The starting design was a 94-residue minibinder, modelled with its N-terminal loop and first two helices against the Alr0504 protein of Cyanophyceae. The target sequence used may represent only one domain of that protein.

Target sequence: MIFMNNFIDKKFIDSNIWLYRFLHDPKVDPQVQQLKRSMAINLTQAVDRSIVVSTQVITETCAVLKRKTGISEQNILELVEEFEEQCEIVNLTTSEIKEACRLRDKYSFSYWDSLVIATALKSQAKVLYSEDMQNGLLIENQLTIINPFVGSGNR

Starting binder sequence: SNVEQLTNDLRERLAYFAGRYAAAQGLSAAEFRREMEEMNRRLGGFTGEIIARGLRAALEEDRDLTPEERRRIREYLADFEALAAEEAAEEAEQ

Folding the sequences together gives this model.
């Protein structure tokens, strides 16, 4: 096919997946961590062009990198620019904050998870990849939550 | 402290960014080497092979590089390919 564009289903990638790609925890079993890192790298390949993140996901990812490593502000800026170049970005606005309230009423999500879900729904994503949410849950007959690490060792 | 927290995938991306930035700023290969030595001192794990991978990715992926910037990145890459070969030879002797 000559044109690979908007016909590919969009996938929204939560911050914990990006962090498996970017951070190494020496306390975790090396084989389990390498497997999760390989899966995270595969899910976040820029050539897909169907990857979605929100400004919340970018902020969370950068905050953890800054806290856990010696990464400089210049490196953080460069990483943000990489997100802009490779991903569709959804702004977290008051519209999404209001939708998150409705979602918390209906589904009993945590405060921060509901914001991730609201932006994923706004983007028209069909899948939300996250380790920290219930695997297989269908939201609003549109968005399926998938934990990509189910069956990849402990948790 | 922070050295053990980065993955090699992120190190390669940081080297990619460093090469693109240095080329845009007109840095010599010697100046770029000093930048990478400083990054390695701060973060650790930036071997010649890791840096070379990042620079190759810049040449392969970045469509906006000018011919001059591309030439500079190739010069940087030559230095770090040589370093990677030395590292590999030293490993084989052990």
């Amino acid at each position: 096919m000559i044109f690979m564009n908007n016909f590919i289903d969009k996938k929204f990638i939560d911050s914990n997946i990006w962090l498996y790609r970017f951070l190494h925890d020496p306390k975790v079993d090396p084989q389990v961590q390498q497997l999760k890192r390989s899966m995270a790298i595969n899910l976040t390949q820029a050539v897909d062009r169907s990857i979605v993140v929100s400004t919340q996901v970018i902020t969370e990812t950068c905050a953890v990198l800054k806290r856990k490593t010696g990464i400089s502000e210049q490196n953080i800026l460069e990483l943000v620019e990489e997100f802009e170049e490779q991903c569709e970005i959804v702004n977290l606005t008051t519209s999404e904050i209001k939708e998150a309230c409705r979602l918390r009423d209906k589904y009993s999500f945590s405060y921060w998870d509901s914001l991730v879900i609201a932006t994923a729904l706004k983007s028209q994503a069909k899948v939300l990849y996250s380790e920290d949410m219930q695997n297989g849950l269908l939201i609003e007959n549109q968005l399926t939550i998938i934990n990509p690490f189910v069956g990849s060792g402990n948790r | 402290s922070n050295v053990e927290q980065l993955t090699n995938d992120l190190r390669e991306r940081l080297a990619y960014f460093a090469g693109r930035y240095a080329a845009a700023q007109g840095l010599s290969a010697a100046e770029f080497r000093r930048e990478m030595e400083e990054m390695n001192r701060r973060l650790g794990g930036f071997t010649g092979e890791i840096i070379a991978r990042g620079l190759r990715a810049a040449l392969e992926e970045d469509r906006d590089l000018t011919p001059e910037e591309r030439r500079r990145i190739r010069e940087y890459l030559a230095d770090f390919e040589a370093l990677a070969a030395e590292e590999a030879a030293e490993e084989a002797e052990q």

In the binder's loop, Gln5 and Thr7 formed main-chain hydrogen bonds with target His24 and Phe22, respectively, and Leu6 rested on target Thr69. Helix 1 laid Leu10, Leu14 and Phe17 against the target, while its Asp9, Arg13 and Arg20 formed salt bridges with target Arg21, Glu82 and Glu85, in that order. From helix 2, Arg42 and Leu43 met target Gly70.

All structures and binding effects described here came from computation, not experiment. Each mutant was made from, and compared with, the best design up to that point, called the incumbent.

## Mutant 1: Y21L

Y21L weakened predicted binding and was not kept. Binder Tyr21, in helix 1, had only grazed target Gln74 and Glu78, yet with leucine the binder could not be placed with confidence. A purely nonpolar side chain may be a poor neighbour for this polar, acidic patch.

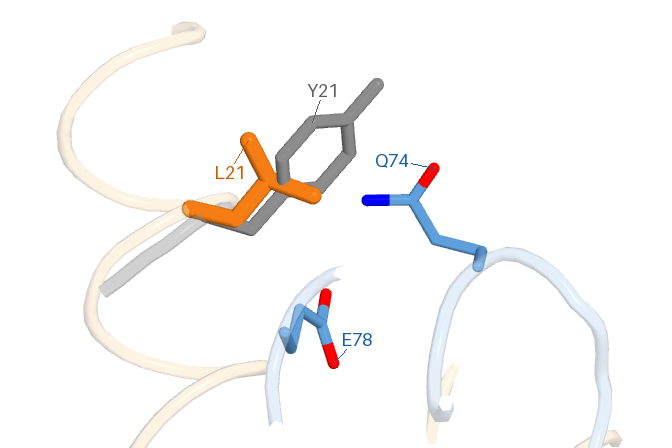
The Y21L edit beside target Gln74 and Glu78, with the old side chain in gray, the new one in orange and target residues in blue. These views use one predicted model apiece and draw its polar contacts as dashes; only those that persist from model to model count as bonds in the text.

## Mutant 2: E4A

With E4A, predicted binding was stronger, and this mutant became the incumbent. Glu4, in the binder's loop, had made only glancing contact with target His24 and Pro26, whereas alanine settled against target Leu23 and Lys68. Binder Arg42 also gained a hydrogen bond to target Asn75. Leucine and the aliphatic stem of lysine offer a nonpolar surface, which probably suited a methyl group better than a carboxylate.

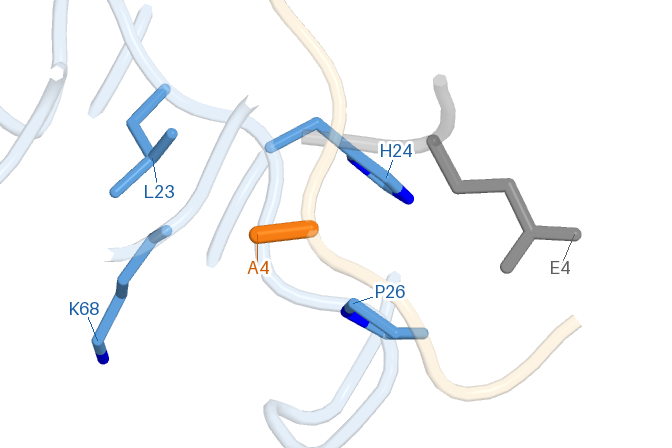
E4A with target Leu23, His24, Pro26 and Lys68, the old binder superposed on the new pose.

## Mutant 3: R20N

R20N made the design less likely to bind, by the model, and was dropped. Arg20 in binder helix 1 had paired with target Glu85, and the mutant had no reliable pose. Asparagine is shorter and uncharged, so it presumably lost the attraction to this acidic part of the target.

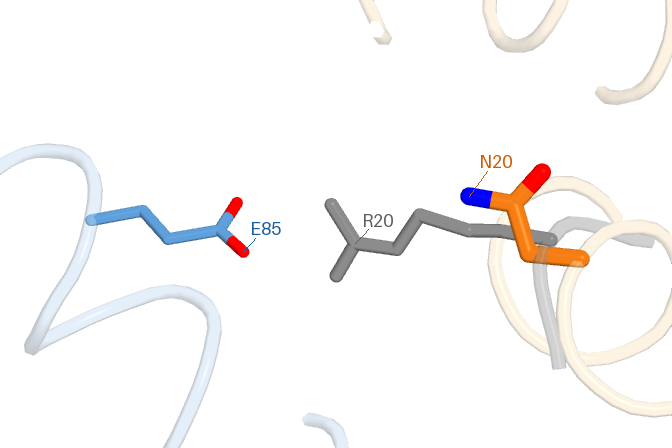
R20N shown with target Glu85.

## Mutant 4: S1F

Predicted binding was much weaker after S1F, and the incumbent stood. Ser1, at the binder's N-terminus, had no consistent contact with the target, and no dependable complex was obtained with phenylalanine. The contacts do not explain this loss.

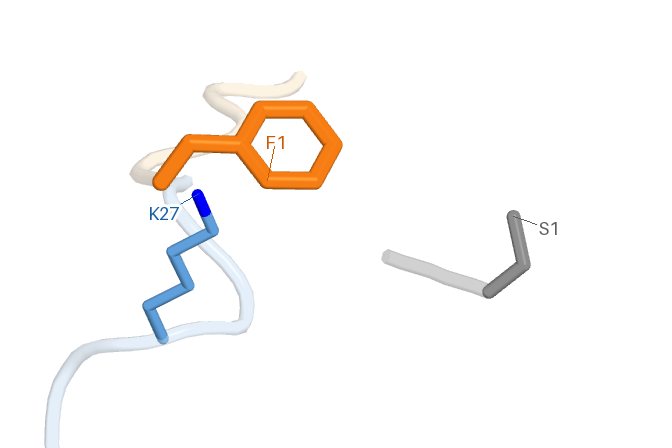
S1F near target Lys27, with the mutant superposed on the earlier design's pose.

## Mutant 5: L14F

The L14F mutant was far less likely to bind, by the model, and was set aside. Leu14 in binder helix 1 had lain against target Asn75, but with phenylalanine the binder's placement became uncertain. A rigid aromatic ring may have been too bulky for the space between the binder and target helices.

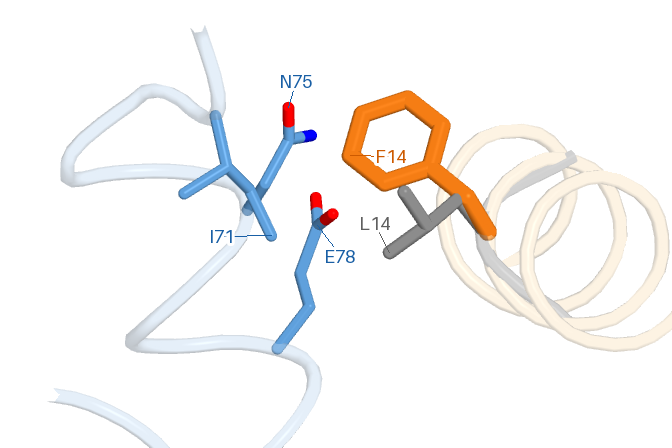
L14F with target Ile71, Asn75 and Glu78, the mutant overlaid on the earlier design's pose.

## Mutant 6: D79E

D79E left predicted binding essentially unchanged and was not carried forward. Neither aspartate nor glutamate at this position in binder helix 4 made lasting contact with the target. A swap that preserves charge away from the interface would be expected to matter little.

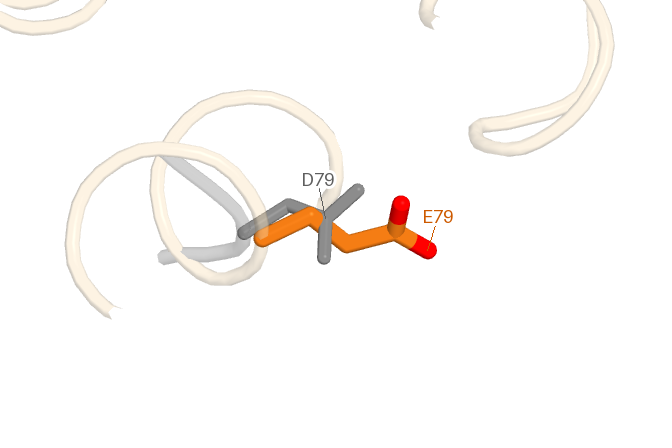
The D79E edit, with no target residue near enough to be drawn.

## Mutant 7: R13Y

R13Y gave much weaker predicted binding and was rejected. Arg13 in binder helix 1 had formed a salt bridge with target Glu82, and the mutant yielded no trustworthy pose. Tyrosine cannot replace that charge pairing, and its ring may also have fitted poorly where a flexible side chain had been.

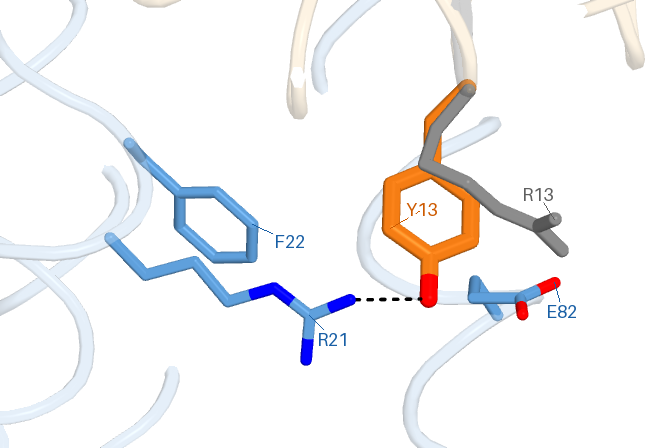
R13Y among target Arg21, Phe22 and Glu82.

## Mutant 8: L10W

By the model, L10W left the design far less likely to bind, so the incumbent was retained. Leu10 in binder helix 1 had nestled against target Phe22 and Leu65; with tryptophan, no well-defined complex emerged. Both side chains are hydrophobic, which suggests that the size or shape of the indole was the problem.

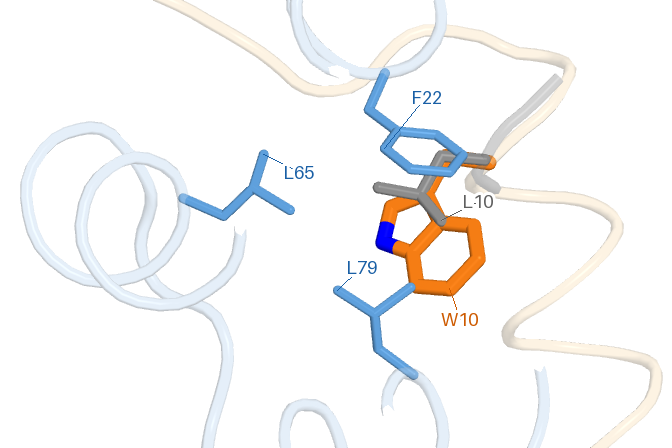
L10W with target Phe22, Leu65 and Leu79.

## Mutant 9: Q5Y

Predicted binding was about the same with Q5Y, which was not adopted. Tyrosine in the binder's loop kept the main-chain hydrogen bond that Gln5 had made to target His24, and added packing and further hydrogen bonding with that residue. Binder Thr7 also regained a hydrogen bond to the backbone of target Phe22. The added contacts brought no clear benefit, perhaps because position 5 contributed mainly through its backbone.

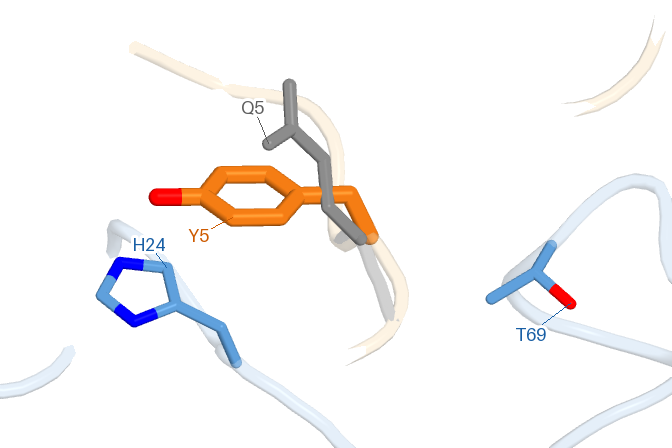
Q5Y beside target His24 and Thr69.

## Mutant 10: N2I

N2I weakened predicted binding greatly and was discarded. Asn2, in the binder's loop, had only brushed target Pro26 and Lys27, and the isoleucine mutant could not be positioned reliably. Such light contacts do not account for so large an effect.

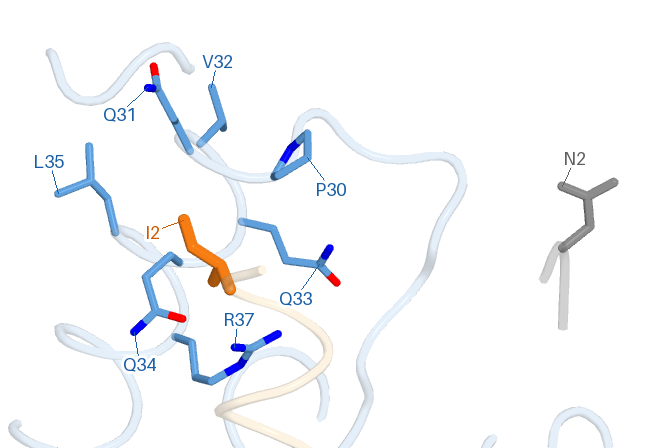
N2I superposed on the earlier design's pose, with target Pro30 through Leu35 and Arg37.

## Mutant 11: R42L

After R42L the design was less likely to bind, by the model, and the incumbent stayed. Arg42 in binder helix 2 had been hydrogen-bonded to target Asn75, and the mutant's pose was uncertain. A leucine side chain cannot donate a hydrogen bond, so the loss may reflect a preference for a long polar residue here.

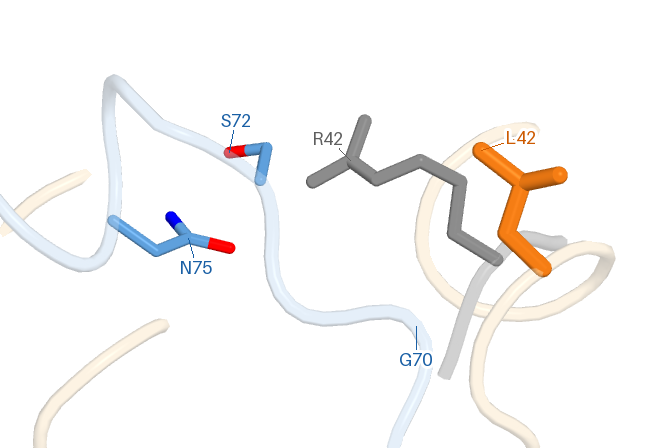
R42L near target Gly70, Ser72 and Asn75.

## Mutant 12: Y21R

Y21R gave much stronger predicted binding and joined E4A in the new incumbent. Binder Tyr21 had held no persistent contact in the previous incumbent, whereas arginine lay against target Gln74 and formed a salt bridge with target Glu78. Elsewhere, binder Thr7 lost its packing with target His24, and binder Arg42 its hydrogen bond to target Asn75. The new charge pair, which neither tyrosine nor leucine could supply, probably outweighed these losses.

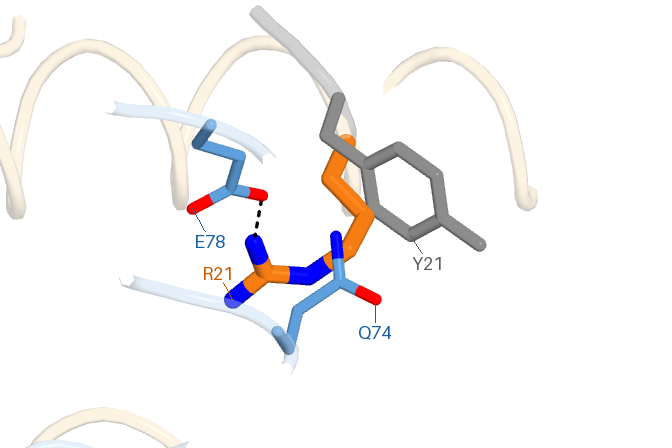
Y21R beside target Gln74 and Glu78.

## Mutant 13: A4I

The A4I mutant was more likely to bind, by the model, and replaced the incumbent. In the binder's loop, Ala4 had by then touched only target Leu23, while isoleucine also reached target Asp25 and Lys68. Binder Asp9 and Phe17 gained packing against target Ile41 and Leu79, respectively, and binder Thr7 recovered a hydrogen bond to the backbone of target Phe22. The larger nonpolar side chain may have filled its site better and helped seat the rest of the interface.

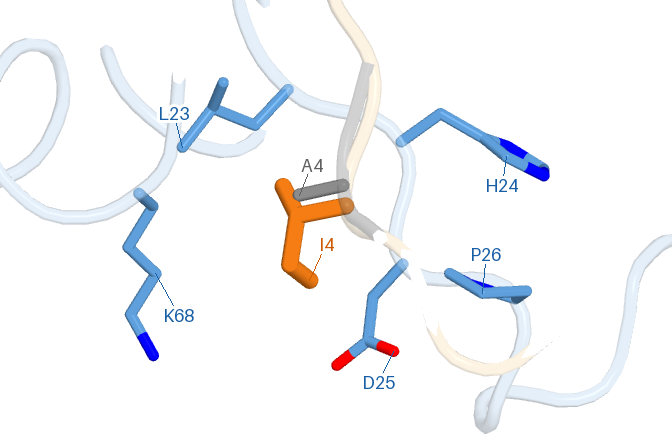
A4I with target Leu23, His24, Asp25, Pro26 and Lys68.

## Mutant 14: R21P

With R21P, predicted binding became far weaker, and the edit was not kept. Binder Arg21 had contacted target Gln74 and paired with target Glu78, and no credible pose was found with proline. Besides removing the charge, proline lacks a backbone amide hydrogen and may have distorted helix 1.

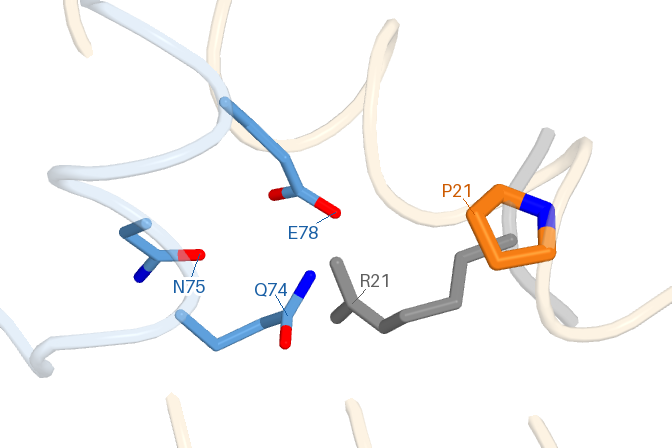
R21P with target Gln74, Asn75 and Glu78, the mutant overlaid on the earlier design's pose.

## Mutant 15: F17E

F17E weakened predicted binding, leaving the incumbent in place. Phe17 in binder helix 1 had rested on target Glu78, Leu79 and Glu82. Glutamate still touched Glu78 and Glu82 but lost Leu79, and it brought a negative charge close to target Glu81, Glu82 and Glu85. Repulsion and poorer nonpolar packing probably cost more than was recovered by the salt bridge that reappeared between binder Arg20 and target Glu85.

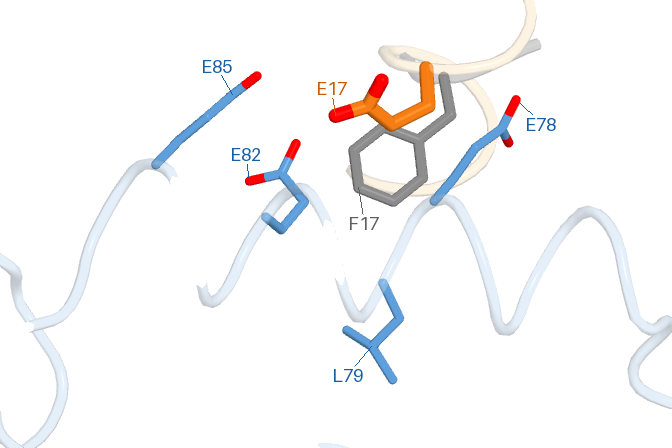
F17E among target Glu78, Leu79, Glu82 and Glu85.

## Mutant 16: L14M

The model rated the L14M mutant less likely to bind, and it was not taken forward. Methionine in binder helix 1 kept leucine's contact with target Asn75 and also reached target Ile71, while binder Arg20 again paired with target Glu85. However, binder Asp9 lost its packing with target Ile41, as did binder Phe17 with target Leu79. The longer side chain may have shifted the helix, consistent with the crowding inferred for phenylalanine here.

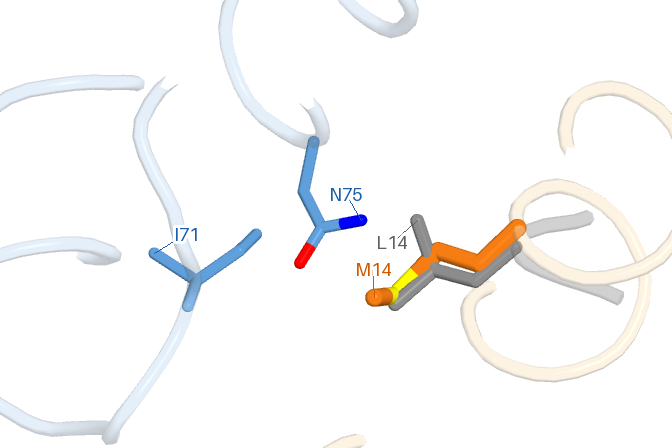
L14M beside target Ile71 and Asn75.

## Mutant 17: T7M

Predicted binding was far weaker with T7M, which was rejected. Thr7, in the binder's loop, had hydrogen-bonded to the backbone of target Arg21 and Phe22 while fitting against those residues and target Leu23, His24 and Arg37. The mutant could not be placed with any certainty. Methionine lacks the hydroxyl and is longer, so it probably both removed hydrogen bonding and crowded this site.

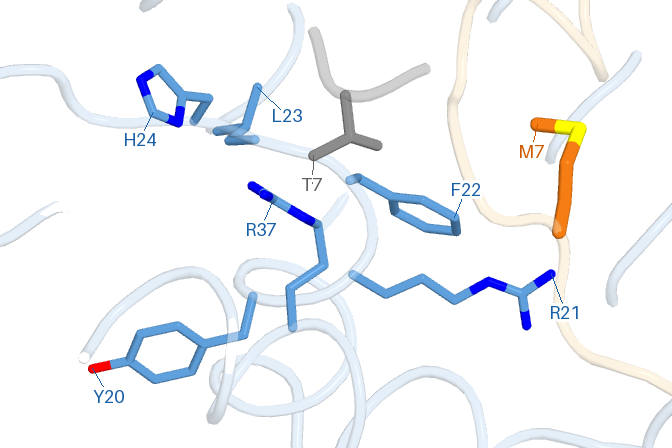
T7M superposed on the earlier design's pose, with target Tyr20 through His24 and Arg37.

## The final design and the target's preferences

The best design overall was mutant 13, whose predicted binding was much stronger than that of the starting design and whose interface was modelled with confidence. It differed from the start by E4I, reached through alanine, and Y21R.

Final binder sequence: SNVIQLTNDLRERLAYFAGRRAAAQGLSAAEFRREMEEMNRRLGGFTGEIIARGLRAALEEDRDLTPEERRRIREYLADFEALAAEEAAEEAEQ

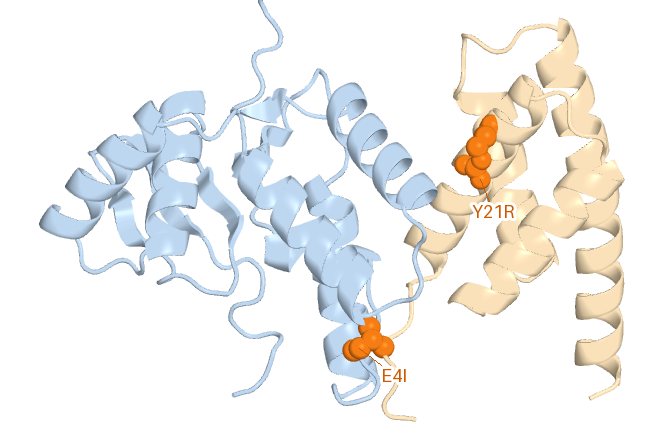
The whole final complex, with the target in pale blue, the binder in pale orange and the side chains changed by E4I and Y21R as orange spheres.

In the binder's N-terminal loop, the predictions favored a nonpolar side chain at position 4 against target Leu23 and Lys68, with isoleucine preferred to alanine. They also favored a small hydroxyl-bearing Thr7, hydrogen-bonded to the target backbone. Position 5 paired its main chain with target His24 and accepted either glutamine or tyrosine.

Along helix 1, the predictions favored closely fitted hydrophobic residues, namely Leu10, Leu14 and Phe17, bordered by arginines facing the target's acidic helix. Binder Arg13 paired with target Glu82, and binder Arg21 with target Glu78. Arginine was also preferred to asparagine at position 20, although its salt bridge was absent from the final model, and to leucine at position 42 in helix 2, where it ended up bonded to the backbone of target Gly70. Binder Leu6, Asp9 and Leu43 completed the interface but were never varied.

The predictions disfavored larger or longer side chains at binder positions 7, 10 and 14, a negative charge at 17, leucine or proline at 21, and removal of the interface arginines. They also argued against large hydrophobic residues at positions 1 and 2, for reasons the contacts did not reveal.